# Designing an antibody against PTS cellobiose transporter subunit IIA

The target was PTS cellobiose transporter subunit IIA from Aerococcus.

Target sequence: MKSSEVQQIAFQIILSSANGKTLAHDAIQLMKEDKFEEAEQKLEESNDAFIEAHNAQTELLQSYAGGEEIVMEIIMVHAQDHLMTGMSYRDMALELLEVYKRLANKD

Starting antibody Fv, with each chain numbered sequentially: VH: EVQLQQSGPELVKPGASVKMSCKASGYTFDDPYVNWVKQSHGKSLEWIGRINTDSDNTFYNQKFKGKATLTVDKSSRTAHMELRSLTSADSALYFCVRKEGKFSTAFEYWGQGTTVTVSS VL: DILLTQSPAILSVSPGERVSFSCRASQSVEFDLHWYQQRTNGSPRLVIKYITKSVSGIPSRFSGSGSGTDFTLSINSVESEDIADYYCQQALFLPLTFGGGTKLEIK

A model of the two together, with the target as the first chain:
């Protein structure tokens, strides 16, 4: 796989992960306002963005498993950090949804 | 509209080989892979392998190594699968399959299937 | 190889009932779990992608859920056109693998 292709995959991962994190952050703000349906919609959009990032990573991993030589680029290492931290952020936002729902029910 | 057109049914004798074809019509965006799937009498689906139509790189399910050979004729833009040393176990429906795009993992496009019948 | 176990082998329901198809993976397949419908004499057709994502042209009565290793395809009000075999498929690890299928019958 060419260096330019690896760089394109990395940029797709970074962009999609940043979008997914922003959407998850927006969902948390909506939870603070008890707007749970809107928060759930934002988390679904966040999930879509992380699917895009994940698909780009899966393409790379399957090319490697298929015996293709992959030249590792430093930007790809950076992209992996964005993906992993962004997905962790979204997973925590999902847990926070349940916490905020329980808090709203106690009031 | 993307369609995958497969060659017609094959009736063959044990020990022979068969070669089937798969050609895309319509749009194909940035997905270089053609995948092949076997469906047996019990309706089970088995992924045979895939070929990168740009690089000719192949990956085979270990179960089908030595049985299946995947190639591409770039002049006709046609993918082929050859099955060798046919037995009754190879009697099945064979699909060619493609993803929607390079950054998709779901099989959006399925051929109509090529039936292979190995007479015993 | 990732084993996908579908249960039950046959579902028999009345028209209008809700039905659920189970798929269990031998290890996590992340987002890469897809569902296909195959009618008699037809090719498989993608009905749900990435666990929960709708597919254009598929009725809204189809939905997917689950995470990790346990996945569910649901039809909230079964119609006669839904008589088919249903397969789950993982697309994360090579070799790609399918479940053994669940046949839907209408009483």
């Amino acid at each position: 796989m060419k260096s330019s292709e690896v760089q394109q995959i990395a940029f797709q991962i970074i962009l999609s992960s940043a979008n997914g994190k922003t959407l998850a952050h927006d969902a948390i703000q909506l939870m603070k306002e008890d707007k749970f349906e809107e928060a759930e919609q934002k988390l679904e959009e966040s999930n879509d963005a992380f699917i895009e990032a994940h698909n780009a990573q899966t393409e790379l991993l399957q090319s490697y498993a298929g015996g293709e030589e992959i030249v590792m680029e430093i930007i790809m290492v950076h992209a992996q950090d964005h993906l992993m931290t962004g997905m962790s952020y979204r997973d925590m936002a999902l847990e926070l949804l349940e916490v905020y729902k329980r808090l709203a029910n106690k009031d | 509209e993307v369609q995958l057109q497969q060659s017609g049914p094959e009736l063959v004798k044990p020990g022979a080989s068969v070669k089937m074809s798969c050609k895309a019509s319509g749009y194909t965006f940035d997905d270089p892979y053609v995948n092949w799937v076997k469906q047996s009498h019990g309706k089970s689906l088995e992924w045979i392998g895939r070929i990168n139509t740009d690089s000719d790189n192949t990956f085979y399910n270990q179960k089908f190594k030595g049985k299946a050979t995947l190639t591409v004729d770039k002049s006709s833009r046609t993918a082929h699968m050859e099955l060798r040393s046919l037995t009754s176990a190879d009697s099945a429906l064979y699909f060619c399959v493609r993803k929607e795009g390079k950054f998709s993992t779901a099989f959006e496009y399925w051929g109509q299937g090529t039936t292979v019948t190995v007479s015993s | 190889d990732i084993l996908l176990t579908q249960s039950p082998a046959i579902l028999s329901v009345s028209p209008g009932e809700r039905v659920s198809f189970s798929c269990r993976a031998s290890q996590s397949v992340e987002f890469d779990l897809h569902w296909y419908q195959q009618r008699t004499n037809g090719s498989p057709r993608l009905v749900i992608k990435y666990i929960t994502k709708s597919v254009s042209g598929i009725p809204s009565r189809f939905s997917g859920s689950g995470s990790g290793t346990d996945f569910t395809l649901s039809i909230n009000s079964v119609e006669s056109e839904d008589i088919a075999d249903y397969y789950c498929q993982q697309a994360l690890f090579l070799p790609l693998t399918f479940g053994g299928g669940t046949k839907l019958e209408i009483k």

All structures and binding effects described here were predicted by computation, and none was measured in a laboratory.

## CDR-L3 and CDR-H3

The first trial combined light-chain A91S and L94S, and the variant was predicted to be a far worse binder than the parent sequence. In CDR-L3, the A91 backbone had hydrogen-bonded to target Q62, while L94 lay against the same residue. No reliable bound structure emerged with the serines, so the cause remained uncertain, and both were discarded.

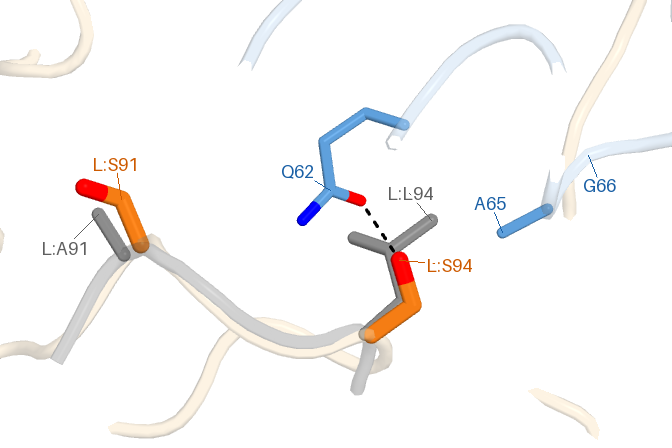
Light-chain A91S and L94S near target Q62, A65 and G66, with old side chains gray, new ones orange and target residues blue. Throughout, dashed lines are the polar contacts of just the one model drawn; some don't hold up in repeat predictions, and the text doesn't count them.

Heavy-chain F103Y left the predicted hold on the target about as it was. This CDR-H3 ring kept its backbone hydrogen bond to target N55 and its packing on A56, while exchanging contact with I9 for E59. The extra hydroxyl seemed tolerated, but the parent sequence stayed.

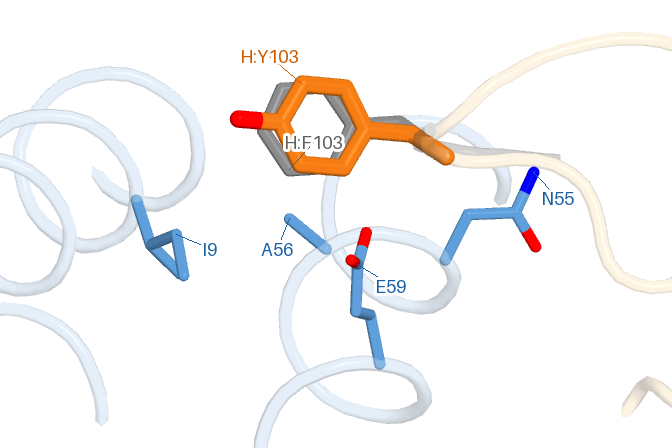
Heavy-chain F103Y near target I9, N55, A56 and E59.

Light-chain F93L with L94A amounted to a neutral change in predicted binding. Position 93 only grazed target Q62 either way, and alanine lost the L94 contact with it. Heavy-chain R50 traded its Q62 hydrogen bond for a salt bridge to E59, while heavy-chain Y33 and N57 reached target S63 and E68, respectively. These gains may have offset the losses, and neither mutation was kept.

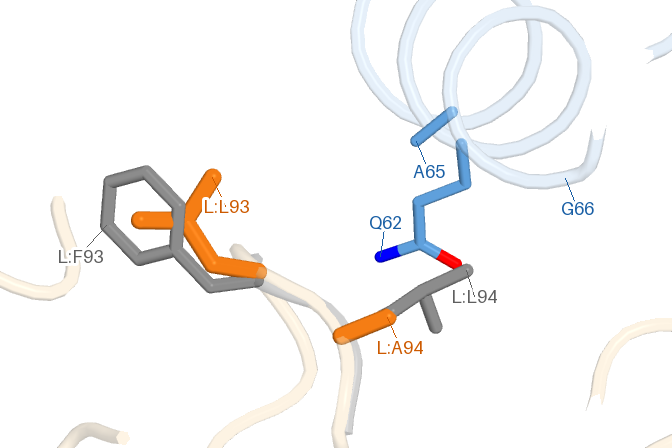
Light-chain F93L and L94A near target Q62, A65 and G66.

## The charges of CDR-L2 and CDR-H2

Set against the parent sequence, light-chain K53F was expected to bind far more weakly. The CDR-L2 lysine had formed a salt bridge with target D48 and rested against I51, whereas the variant could not be docked with confidence. Phenylalanine cannot pair with an acid, which probably explained the loss, so lysine stayed.

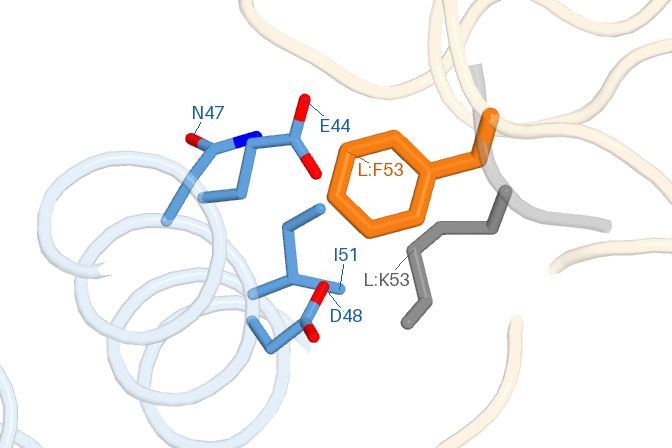
Light-chain K53F near target E44, N47, D48 and I51.

Heavy-chain R50G was a large predicted setback. From CDR-H2, arginine had hydrogen-bonded to target Q62, including its backbone. Glycine has no side chain to span that gap, a likely reason why no dependable complex was found. Arginine was retained.

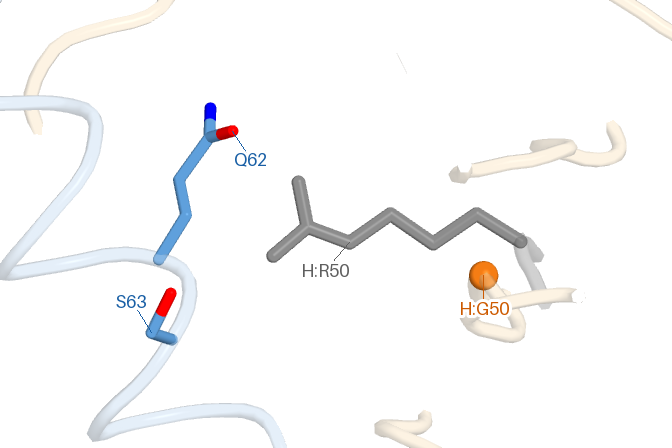
Heavy-chain R50G near target Q62 and S63.

## Around target H54 and Q62

Light-chain D32Q appeared to improve predicted binding greatly. The CDR-L1 aspartate had hydrogen-bonded to target H54. Glutamine preserved that bond, added one to N55 and packed against H54. Its longer, neutral side chain can both donate and accept hydrogen bonds, which plausibly suited this polar stretch of helix. The variant became the parent sequence.

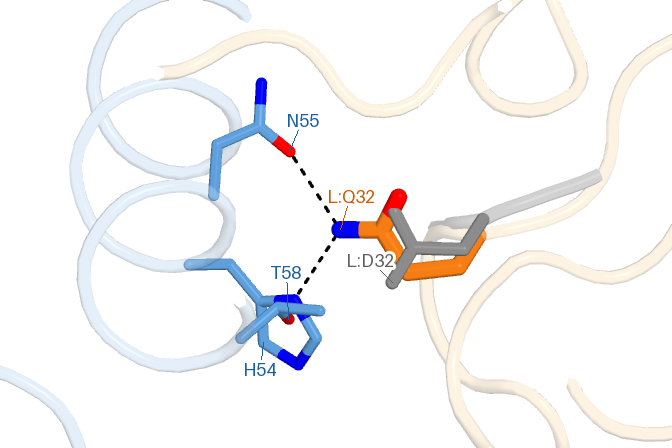
Light-chain D32Q near target H54, N55 and T58.

The variant with heavy-chain R50N and light-chain A91T was modelled as a worse binder than this parent sequence. Threonine preserved the backbone bond to target Q62, but the short asparagine lost arginine's hydrogen bond and found no lasting replacement. Position 50 was the likelier cause, though the pair did not isolate it, and both were dropped.

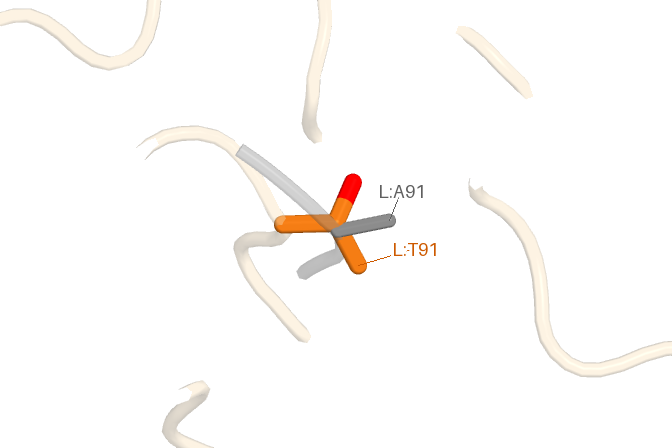
Light-chain A91T, with no target residue close enough to be drawn.

Heavy-chain R50Q with N57Y loosened the predicted hold on the target. In CDR-H2, tyrosine packed against target E68, which asparagine had only brushed. However, glutamine lost the bond to Q62, and heavy-chain F103 lost contact with target I9. A neutral amide apparently could not replace arginine's reach and charge, and the parent sequence stood.

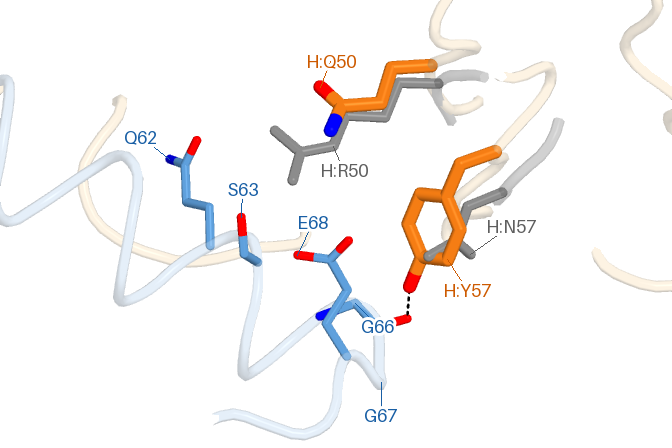
Heavy-chain R50Q and N57Y near target Q62, S63, G66, G67 and E68.

## CDR-L1 and CDR-H3 along the target helix

Heavy-chain S104G with light-chain F31M was an upgrade to predicted binding. Position 104 in CDR-H3 scarcely met target N55 before or after. In CDR-L1, methionine kept phenylalanine's packing on target I51 and H54 but gave up F50 and M87. Heavy-chain F103 now packed on target N55 instead of hydrogen-bonding to it, and light-chain K53 lost a salt bridge to target E44.

These contacts did not explain the gain. A more flexible loop or a more adaptable side chain might have helped, and both mutations entered the parent sequence.

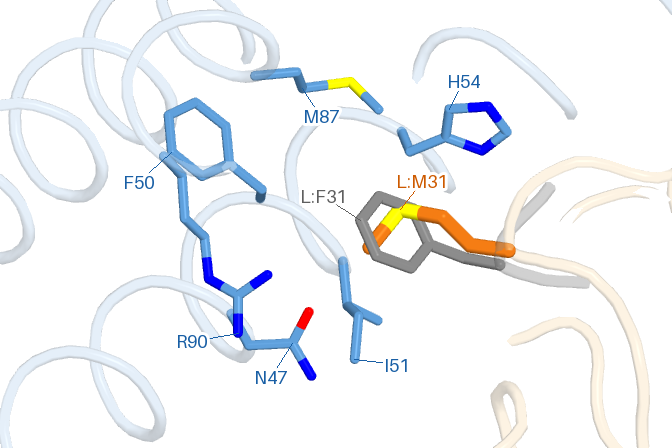
Light-chain F31M near target N47, F50, I51, H54, M87 and R90.

With light-chain M31F and Q32D, binding was predicted to be far weaker than for the parent sequence. Phenylalanine regained target M87, and light-chain K53 recovered its bridge to E44. Aspartate, however, kept only the H54 hydrogen bond, losing the N55 bond and the H54 packing. The earlier D32Q result suggested that losing glutamine accounted for much of the damage. Neither reversion was kept.

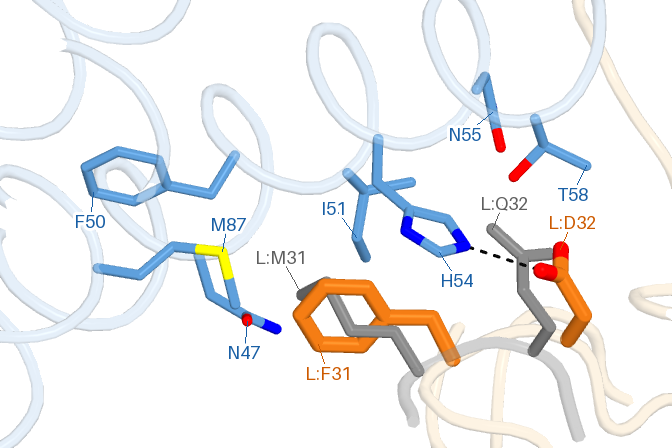
Light-chain M31F and Q32D near target N47, F50, I51, H54, N55, T58 and M87.

Light-chain M31V with L92S was a predicted setback. Valine still touched target I51 and H54, while serine in CDR-L3 kept the backbone bond to Q62 but lost leucine's packing on T58. Light-chain Q32 also lost its bond and packing with target H54. New contacts from heavy-chain Y33 to target E59 and light-chain K53 to target E44 apparently did not compensate, and the pair was rejected.

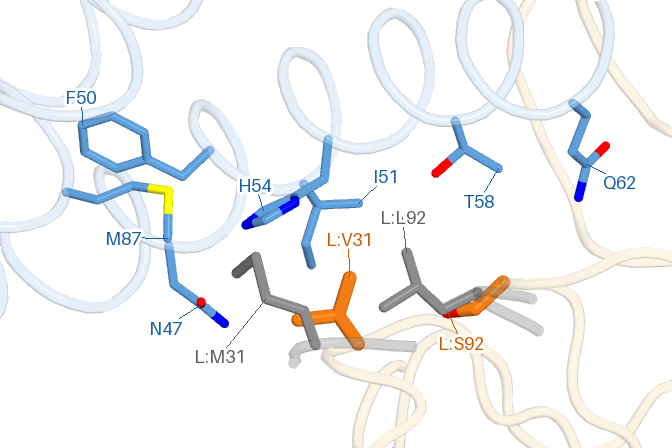
Light-chain M31V and L92S near target N47, F50, I51, H54, T58, Q62 and M87.

Heavy-chain K99P with F103Y appeared to improve the modelled binding. In this background, neither lysine nor proline at CDR-H3 position 99 held a steady target contact. Tyrosine kept the ring against target N55, A56 and E59 but lost Q12. Since F103Y alone had been neutral earlier, proline may have helped by stiffening the loop, although it was never tested alone. Both mutations were carried forward.

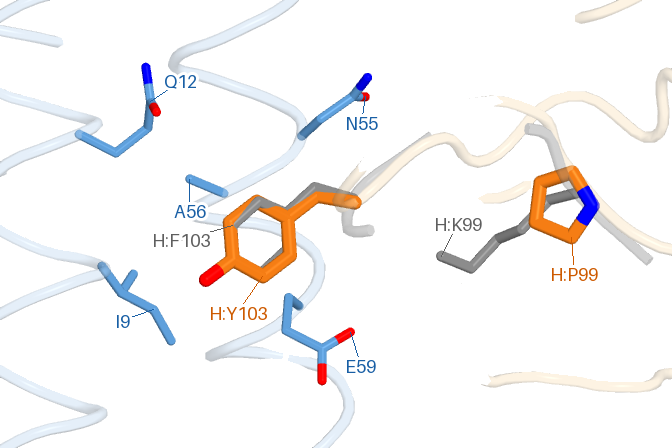
Heavy-chain K99P and F103Y near target I9, Q12, N55, A56 and E59.

The light-chain M31V variant was predicted to be about as good a binder as the new parent sequence. Methionine here touched target F50, I51, H54 and M87, while valine reached only H54. Broad packing at this position therefore seemed dispensable, which pointed to L92S as the likelier problem in the earlier pair. Methionine stayed.

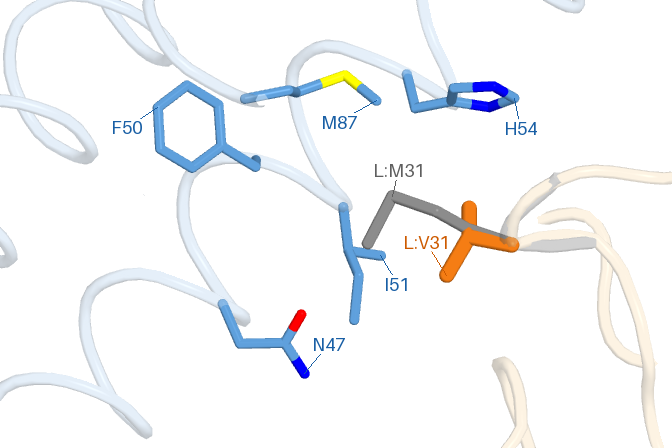
Light-chain M31V near target N47, F50, I51, H54 and M87.

Heavy-chain Y103F with light-chain Q32L left the computed hold looser. Phenylalanine kept the ring's packing and added a backbone bond to target N55, and heavy-chain N57 gained a bond to target E68. Leucine packed on target H54 and T58 but could not make glutamine's hydrogen bonds to H54, N55 and T58. That polar loss was the probable cause, and the pair was discarded.

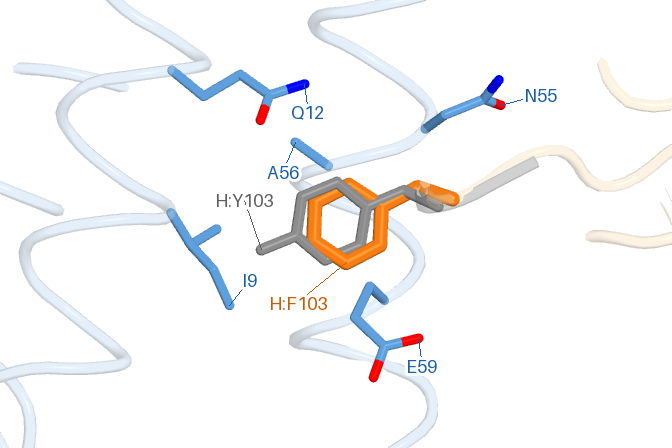
Heavy-chain Y103F near target I9, Q12, N55, A56 and E59.

Heavy-chain Y103D with light-chain M31F was a downgrade to predicted binding. Phenylalanine matched methionine's contacts, and light-chain L92 gained packing on target T58. Aspartate still touched target N55, but lost the packing on A56 and E59 and placed a negative charge beside E59. Repulsion and the missing ring probably both contributed, so the parent sequence was unchanged.

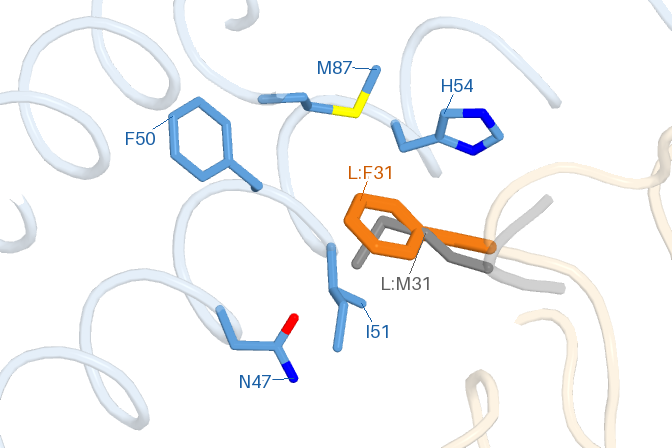
Light-chain M31F near target N47, F50, I51, H54 and M87.

## The aromatic side chains of CDR-H1, CDR-H2 and the light chain

With heavy-chain Y33W and F59Y, the variant and the parent sequence were expected to bind about the same. In CDR-H1, tryptophan kept the hydrogen bond to target E59 but lost the packing there. In CDR-H2, tyrosine kept contact with target G66 and added bonds and packing with S63 and E68, while heavy-chain N57 also bonded to E68. The gains and losses may have cancelled, and neither mutation was adopted.

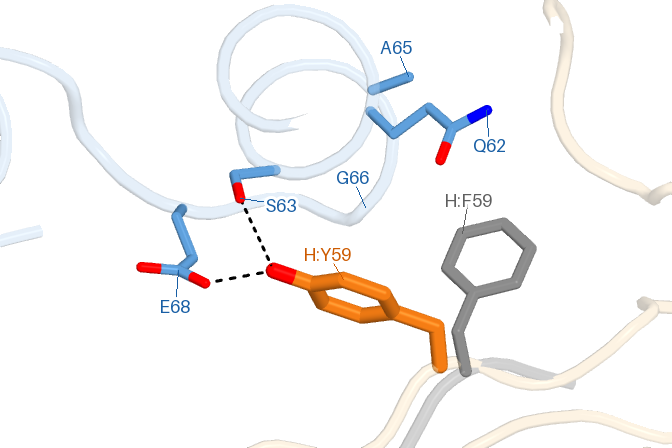
Heavy-chain F59Y near target Q62, S63, A65, G66 and E68.

Light-chain Y50L with F93L was a large predicted setback. The CDR-L2 tyrosine had packed on target I51 and N55 and hydrogen-bonded to N55. Leucine kept only I51, which light-chain K53 now also touched. Position 93 remained marginal and F93L had belonged to a neutral pair before, so losing tyrosine's N55 contacts was the likelier cause. Both mutations were dropped.

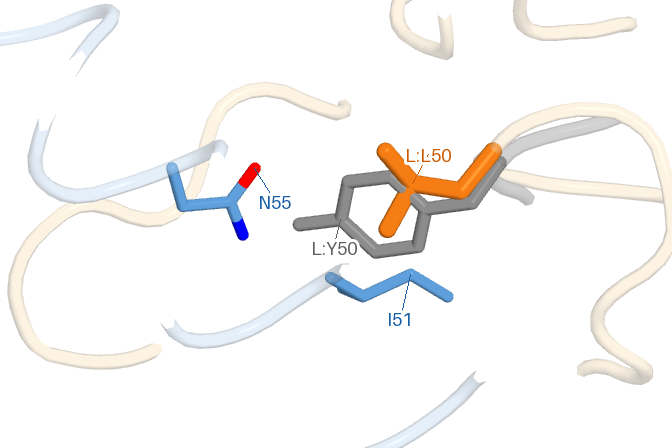
Light-chain Y50L near target I51 and N55.

## What the target wants from a binder

The best design carried heavy-chain K99P, F103Y and S104G with light-chain F31M and D32Q. It had a confidently modelled interface and was predicted to bind far better than the starting antibody.

Final sequence: VH: EVQLQQSGPELVKPGASVKMSCKASGYTFDDPYVNWVKQSHGKSLEWIGRINTDSDNTFYNQKFKGKATLTVDKSSRTAHMELRSLTSADSALYFCVRPEGKYGTAFEYWGQGTTVTVSS VL: DILLTQSPAILSVSPGERVSFSCRASQSVEMQLHWYQQRTNGSPRLVIKYITKSVSGIPSRFSGSGSGTDFTLSINSVESEDIADYYCQQALFLPLTFGGGTKLEIK

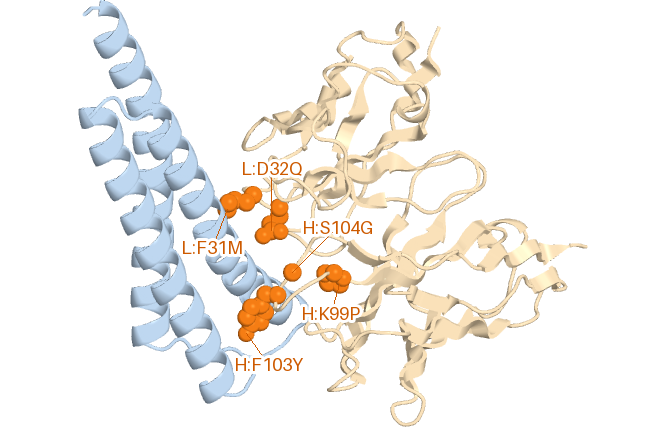
The final complex, with the target pale blue, the binder pale orange and side chains that differ from the start as orange spheres.

The predictions favored a neutral hydrogen-bonding glutamine at light-chain 32, facing target H54, N55 and T58, and tyrosine at light-chain 50, against I51 and N55. They also favored long, positive side chains at light-chain 53, for target D48, and heavy-chain 50, for target Q62. Heavy-chain 103 suited either aromatic ring tested against target N55, A56 and E59, and light-chain 31 accepted methionine or valine beside target H54.

Less certainly, because they were tested in pairs, the predictions favored proline at heavy-chain 99, glycine at heavy-chain 104, and nonpolar side chains in CDR-L3, whose backbone bonded to target Q62. They argued against replacing either positive residue, putting aspartate or leucine at light-chain 32, removing the light-chain 50 tyrosine, or placing an acid beside target E59. Extra contacts around target E68 brought no evident benefit in the combinations tried.